# Mutating a minibinder against a VOC family protein

The target is a VOC family protein from a Dehalococcoidia bacterium.

Target sequence: MAVYSPPSALLQVAQRVDNLDRAIAFYSKTLGLPLMAKFDPPGLAFINLSGVRVMLDAVAEGEVPGAILYLRVDDIQDSYRNLRQRGVEFAGEPHMINRDDAGLFGPKGMEEWMAFFKDSEGNTLAIASRAVPSS

Starting binder sequence: LRRLRDDGDLDFESHAEMDGRKYIVYMRIRKTDDVIRLSMLARPADDDEDDPPEVSFSDLPPDVTPRELRTAIGLFALNGLAAFREEERRRRR

Folding the sequences together gives this model.
Amino acid sequence: MAVYSPPSALLQVAQRVDNLDRAIAFYSKTLGLPLMAKFDPPGLAFINLSGVRVMLDAVAEGEVPGAILYLRVDDIQDSYRNLRQRGVEFAGEPHMINRDDAGLFGPKGMEEWMAFFKDSEGNTLAIASRAVPSS
Amino acid sequence: LRRLRDDGDLDFESHAEMDGRKYIVYMRIRKTDDVIRLSMLARPADDDEDDPPEVSFSDLPPDVTPRELRTAIGLFALNGLAAFREEERRRRR
Repeated sequence: MAVYSPPSALLQVAQRVDNLDRAIAFYSKTLGLPLMAKFDPPGLAFINLSGVRVMLDAVAEGEVPGAILYLRVDDIQDSYRNLRQRGVEFAGEPHMINRDDAGLFGPKGMEEWMAFFKDSEGNTLAIASRAVPSS
Repeated sequence: LRRLRDDGDLDFESHAEMDGRKYIVYMRIRKTDDVIRLSMLARPADDDEDDPPEVSFSDLPPDVTPRELRTAIGLFALNGLAAFREEERRRRR
């Protein structure tokens, strides 16, 4: 009998903001969390919360209100399959979104995979993993 | 980013900051039937004459959603700028 492994941590949180520089000041100065980087355009900043990546996202329109939680899983293909069997409707199959060539979050070359879905309330969530490249 | 959904091609300059220093990151996004290719190079914002050490790139499936693409662009830029800074430090001695 296969044991379902639930998500174990947050890997990233995307926080919608209206004014990127004002938000950066709040998170980095008022809260004291290290700013990793800012890119404007497209209006993104990354805050380090003890290894959890908080992505400040200045998308003003069309986004569902609220943060996006990226839930860490060990084997994204297995989690995707199991969650679909449990009734979760994914927006698409898992995709490799980033390869960490600089080793910012672990060993160099780790792949980051993600798959998005909605909870029962319409909030966007993702499962996400870091994986050694298959070769 | 919104234009990419329609045209498949986008170039822009990002005003970037990392570790209190300012950079210009040149981003290029190209979509074909088989792949979306992200490429970038960076320079210090106060250096108007540069020879960037290398172009970074990343390939994505062409059916990524707009949310996936935006996240991928952010992480690609973060990783690419970090790599540029590492190479910059090595060259300066």

Every structure and binding outcome here is computed rather than measured.

## Round 1: E13Y, S14W, L78M

On binder strand 1, E13 grazes target P41, and S14 hydrogen-bonds to the target backbone at D40 and P41. L78, on helix 2, rests against target F39, F46, L104 and F105. Together, the mutations are predicted to hurt binding greatly.

Y13 makes no steady contact, M78 adds target M36 and A37, and W14 trades hydrogen bonds for packing, possibly a costly exchange. The starting design remains the parent.

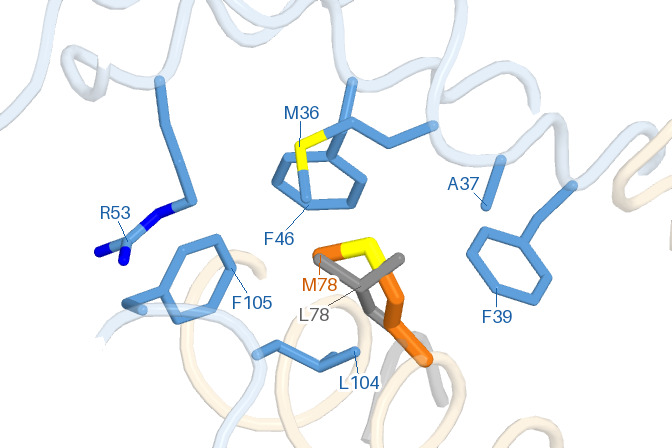
L78M, with the old side chain gray, the new one orange and target residues, including F39 and F46, blue. Only one of the repeated predictions is pictured each time, with dashes for its possible hydrogen bonds; the text follows the consensus of the predictions, so the two can differ.

## Round 2: R70K

R70, on helix 2, forms a salt bridge with target D57 and hydrogen-bonds to the target backbone at P42 and G43. On this prediction, R70K would make binding stronger.

Lysine keeps the salt bridge and bonds to target A58 instead of G43. Its smaller charged tip probably fits better. This design becomes the parent.

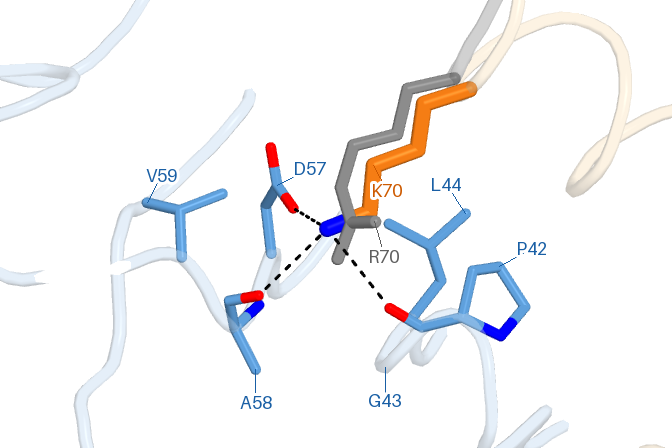
R70K with target P42, D57 and A58.

## Round 3: E17Q, D59Y, N79I

Binder E17 pairs with the backbone of target K38, D59 on strand 4 brushes target M96, and N79 on helix 2 hydrogen-bonds to target D100, D101 and A102. Predicted binding after these mutations is weaker.

Q17 and Y59 preserve their contacts, while I79 lies against target D100 and F105. Losing the asparagine's hydrogen bonds is a plausible cause.

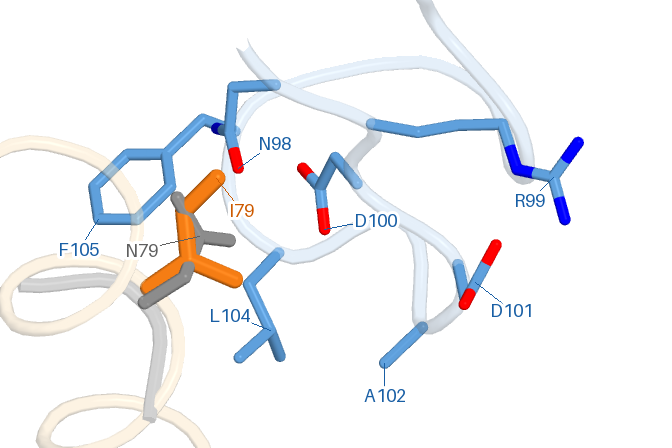
N79I with target D100, A102 and F105.

## Round 4: F12W, L75W, N79F

Strand 1's F12 touches target P41, helix 2's L75 meets target F46, R53 and N98, and N79 bonds around target D100. Relative to the parent, modelled binding deteriorates sharply.

W12 hydrogen-bonds to the backbone of target P41, W75 reaches target Q12, and F79 meets target N98, F105 and E112. Two large rings a helical turn apart may crowd this surface.

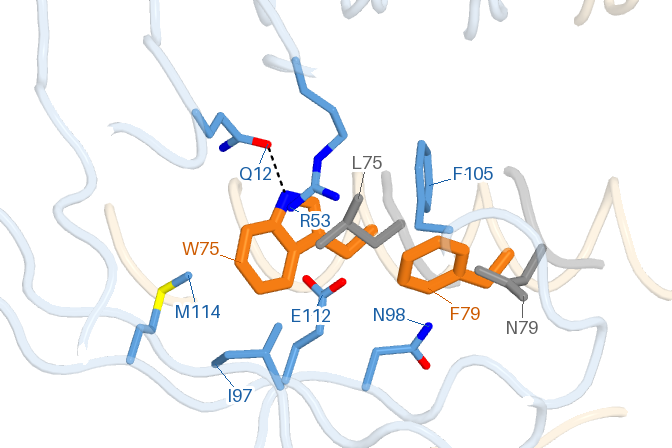
L75W and N79F with target Q12, N98 and E112.

## Round 5: D9R, D51E, K70R

Binder D9 on strand 1 and D51 in a loop lack steady target contacts, while K70 pairs with target D57. Introducing these mutations brings a decline in predicted binding.

R9 and E51 stay off the interface. R70 keeps the salt bridge but lacks the bond to target A58, consistent with the earlier preference for lysine.

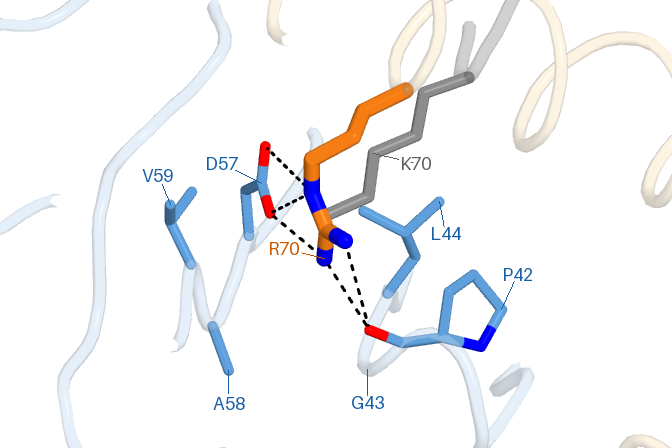
K70R with target P42, D57 and A58.

## Round 6: H15D, S58I, V64L

Binder H15 pairs with the backbone of target D40, S58 on strand 4 has no steady partner, and loop residue V64 touches target H95. When evaluated, the combination helps predicted binding.

D15 and L64 retain those contacts, and I58 meets target M96, N98 and R99. The added packing may contribute, but no mutation is tested alone. All three enter the parent.

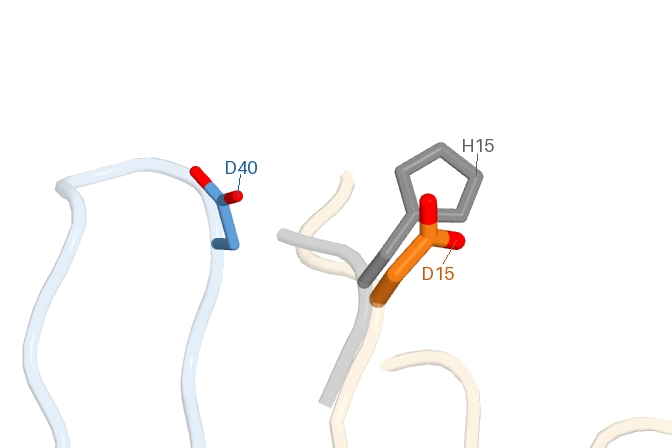
H15D with target D40.

## Round 7: L75W

Binder L75 sits against target F46, R53 and N98. On this prediction, L75W would make binding far weaker.

Tryptophan hydrogen-bonds to target Q12 but leaves target F46, and binder D63 and E68 lose contact with target H95. The ring is probably too bulky for the helix to sit well.

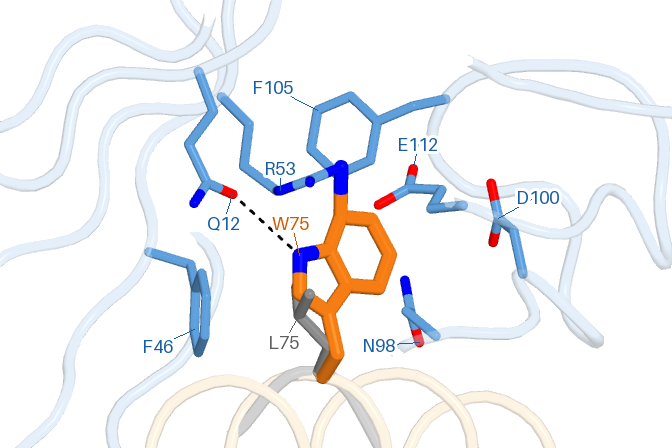
L75W with target Q12, F46 and R53.

## Round 8: I58S, T71H, A83E

Binder I58 touches target M96, N98 and R99. On helix 2, T71 meets target M55, I97 and M114, while A83 has no steady partner. Computed binding after these mutations is stronger.

S58 gives up its packing, H71 hydrogen-bonds to target D57, and E83 touches target A102 and the like-charged D101. Binder R67 also gains a salt bridge to target D57, so a richer polar network there may explain the gain. This design becomes the parent.

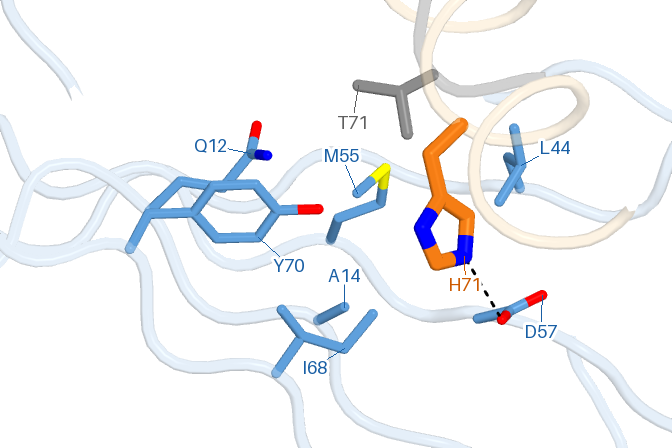
T71H with target M55 and D57.

## Round 9: E13D, A77G, L78M

Binder E13 skims target P41, while A77 and L78 on helix 2 both contact target F39. Against the parent, predicted binding deteriorates greatly.

D13 changes little, G77 nearly loses target F39, and M78 gains target M36 and A37 but leaves L104. Poorer packing and glycine's tendency to loosen helices could both contribute.

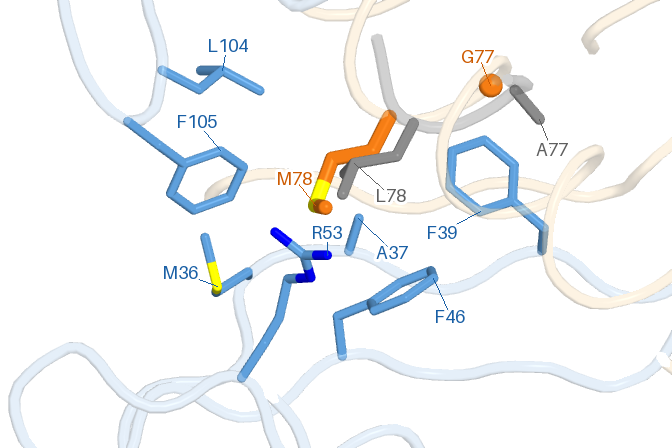
L78M and A77G with target F39, F46 and L104.

## Round 10: G74K

G74, on helix 2, only grazes target F39, L44 and F46. Introduce lysine, and the result is a decline in modelled binding.

K74 meets target L44 and M55 and forms a salt bridge with target D57, while binder R67 loses its own. The new charge may compete with the existing network.

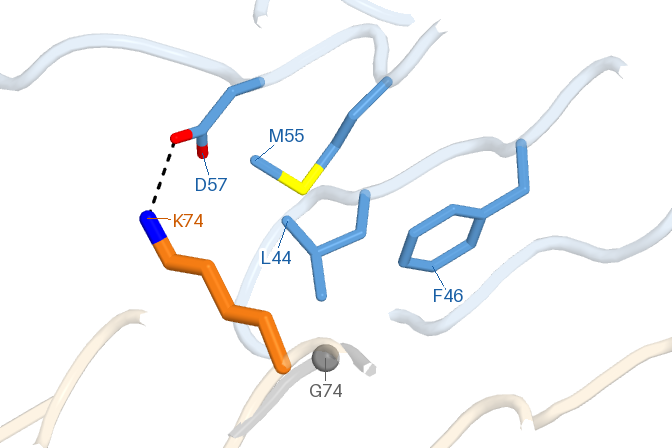
G74K with target L44, M55 and D57.

## Round 11: A16V

A16, on strand 1, rests on target F39. The mutation is predicted to hurt binding severely.

Valine still touches that ring, but binder L81 no longer does, and S14 loses its bond to target D40. The branched side chain may wedge these surfaces apart.

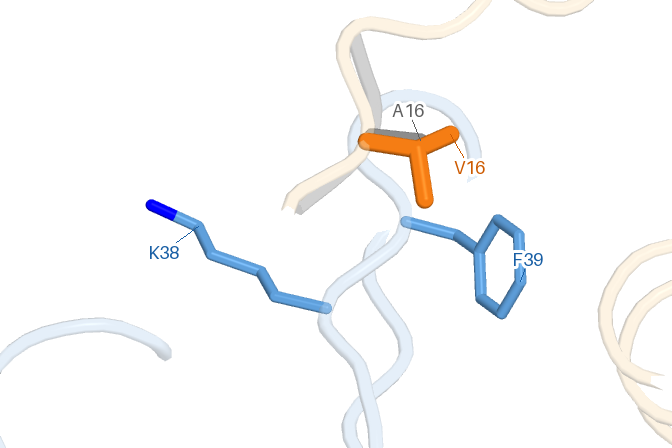
A16V with target K38 and F39.

## Round 12: E13D, D63I, A77R

Binder E13 brushes target P41, loop residue D63 has no steady partner, and A77 touches target F39. In the model, these mutations would make binding weaker.

D13 remains peripheral, I63 reaches target G92, and R77 extends to target P41 and P42. Binder L78 loses target F39, suggesting that arginine disturbs neighbouring packing.

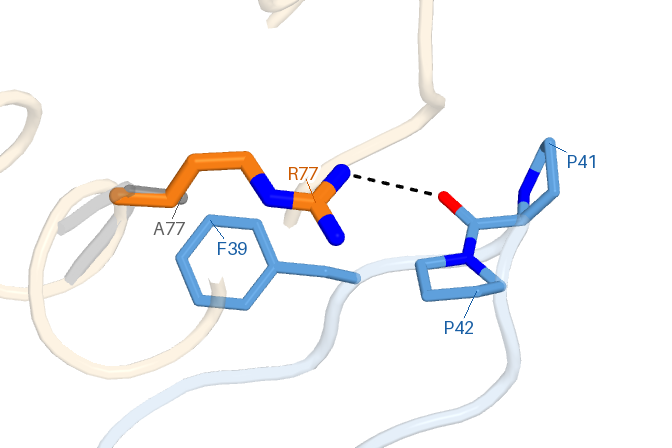
A77R with target F39, P41 and P42.

## Round 13: R67D, E68F, H71N

On helix 2, R67 and H71 both engage target D57, and E68 touches target F116. Expected binding after these mutations is weaker.

D67 pairs with target R16 but brings negative charge near target D57. F68 adds target I97 and M114, and N71 redirects its hydrogen bond to target Q12. Dismantling the polar network probably outweighs these additions.

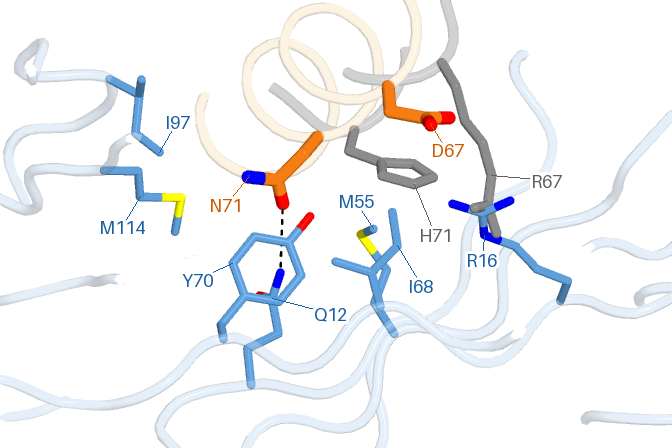
H71N and R67D with target Q12, R16 and M55.

## Round 14: R67Q

Besides its salt bridge to target D57, binder R67 contacts target P65, G66 and I68. Relative to the parent, computed binding deteriorates.

Glutamine only skims this patch, suggesting that arginine's charge and reach matter.

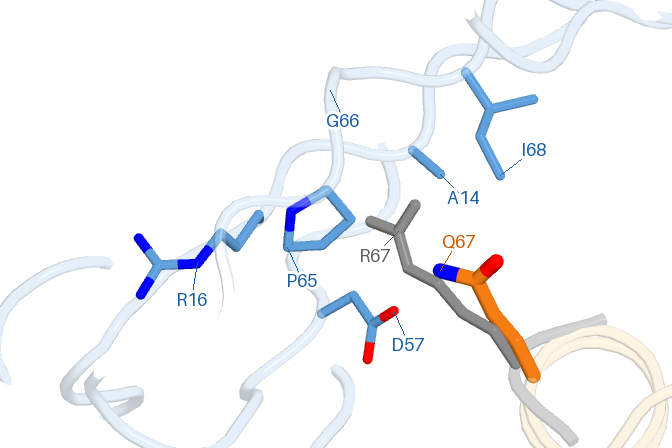
R67Q with target D57, P65 and I68.

## Round 15: F12P, G74T, E83D

Binder F12 touches target P41, G74 lies near target F39, L44 and F46, and E83 meets target D101 and A102. Introducing these mutations brings a steep decline in predicted binding.

P12 loses its contact, D83 nearly does, and T74 presses on all three hydrophobic neighbours. Proline may distort the strand, and threonine may crowd the helix.

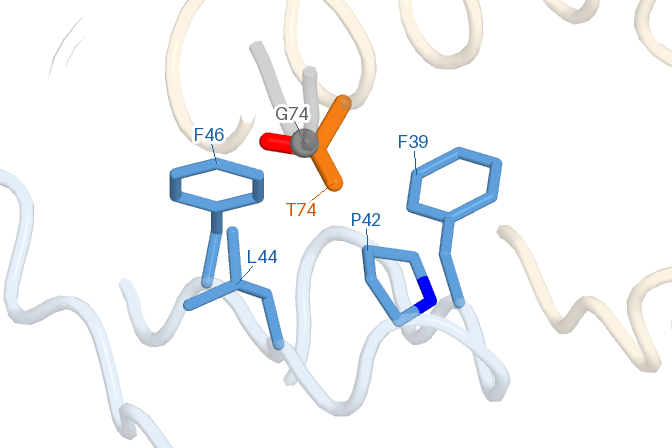
G74T with target F39, L44 and F46.

## Round 16: E13Y, A16D, N79W

Binder E13 grazes target P41, A16 touches target F39, and N79 now hydrogen-bonds to target N98. When evaluated, the set greatly hurts predicted binding.

The binder shifts position. Y13 and D16 have no steady partners, while W79 lies against target N98 and F105. Charge at a hydrophobic site and added bulk are both plausible causes.

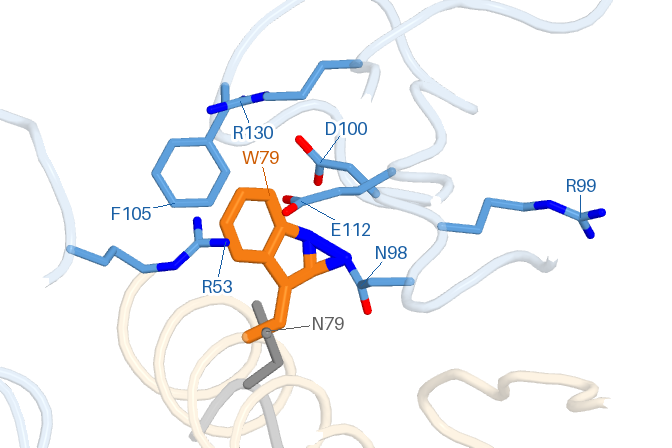
N79W with target N98 and F105.

## Round 17: F12Y, D15L, K70G

Binder F12 touches target P41, D15 pairs with the backbone of target D40, and K70 bonds to target P42, D57 and A58. On this prediction, the mutations would make binding much weaker.

Y12 adds target P42 and L15 keeps the backbone pairing. G70 loses lysine's bonds, and binder R67 loses its salt bridge too, probably the main cost.

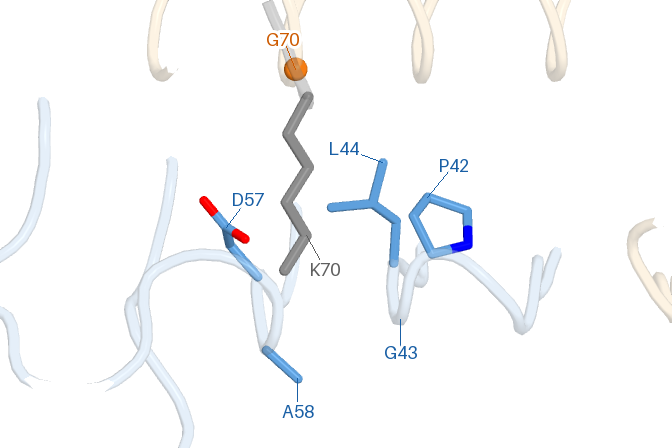
K70G with target P42, D57 and A58.

## Round 18: S14A, L75Y, E86R

Binder S14 bonds to target D40 and P41, L75 meets target F46, R53 and N98, and helix 2's E86 forms a salt bridge with target K108. Modelled binding after these mutations is weaker.

A14 merely touches target P41, Y75 spreads to target Q12, M55, I97 and M114, and R86 faces a like charge. Lost polar bonds and crowding may outweigh the wider contact.

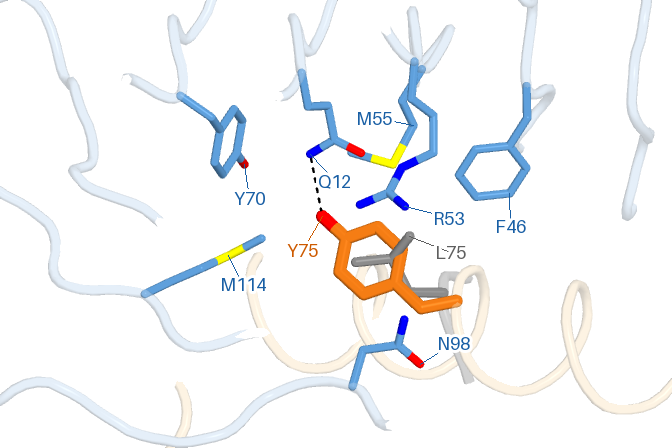
L75Y with target Q12, F46 and M55.

## Round 19: G74A

Binder G74 lightly contacts target F39, L44 and F46. Relative to the parent, predicted binding persists about unchanged.

Alanine settles against target L44 and F46, so a methyl group apparently fits without clear benefit. The parent is retained.

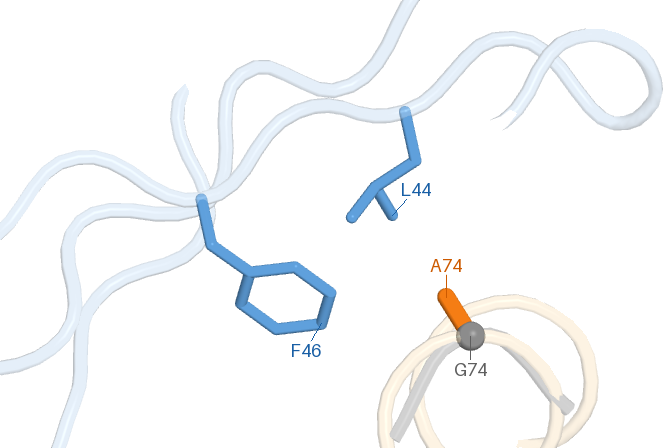
G74A with target L44 and F46.

## The design carrying H15D, V64L, R70K, T71H and A83E

The best design comes from round 8, and its predicted binding is far better than that of the start, with a confidently modelled interface.

Final sequence: LRRLRDDGDLDFESDAEMDGRKYIVYMRIRKTDDVIRLSMLARPADDDEDDPPEVSFSDLPPDLTPRELKHAIGLFALNGLAEFREEERRRRR

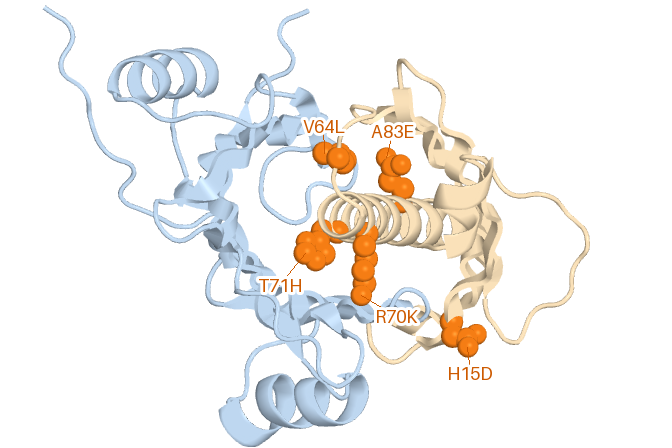
The final complex, with the target pale blue, the binder pale orange and side chains that differ from the start as orange spheres.

The predictions favor a binder that surrounds target D57 with positive charges and hydrogen bond donors: R67, K70 and H71. Single mutations support the first two, while histidine's support comes only from combinations. Another lysine at binder position 74 is disfavored.

Around target F39 and F46, they favor compact packing: A16 on the binder strand, with glycine or alanine at 74, L75, A77 and L78 on the helix. Valine at 16 and tryptophan at 75 are each very costly alone, whereas the evidence for 77 and 78 comes from grouped mutations.

The favored binder also pairs its backbone at 15 and 17 with target D40 and K38, and keeps S14, N79 and E86 as polar partners, though none is tested alone. The predictions argue against trading those polar side chains for bulky hydrophobic groups or like charges, even when the replacement touches more of the target.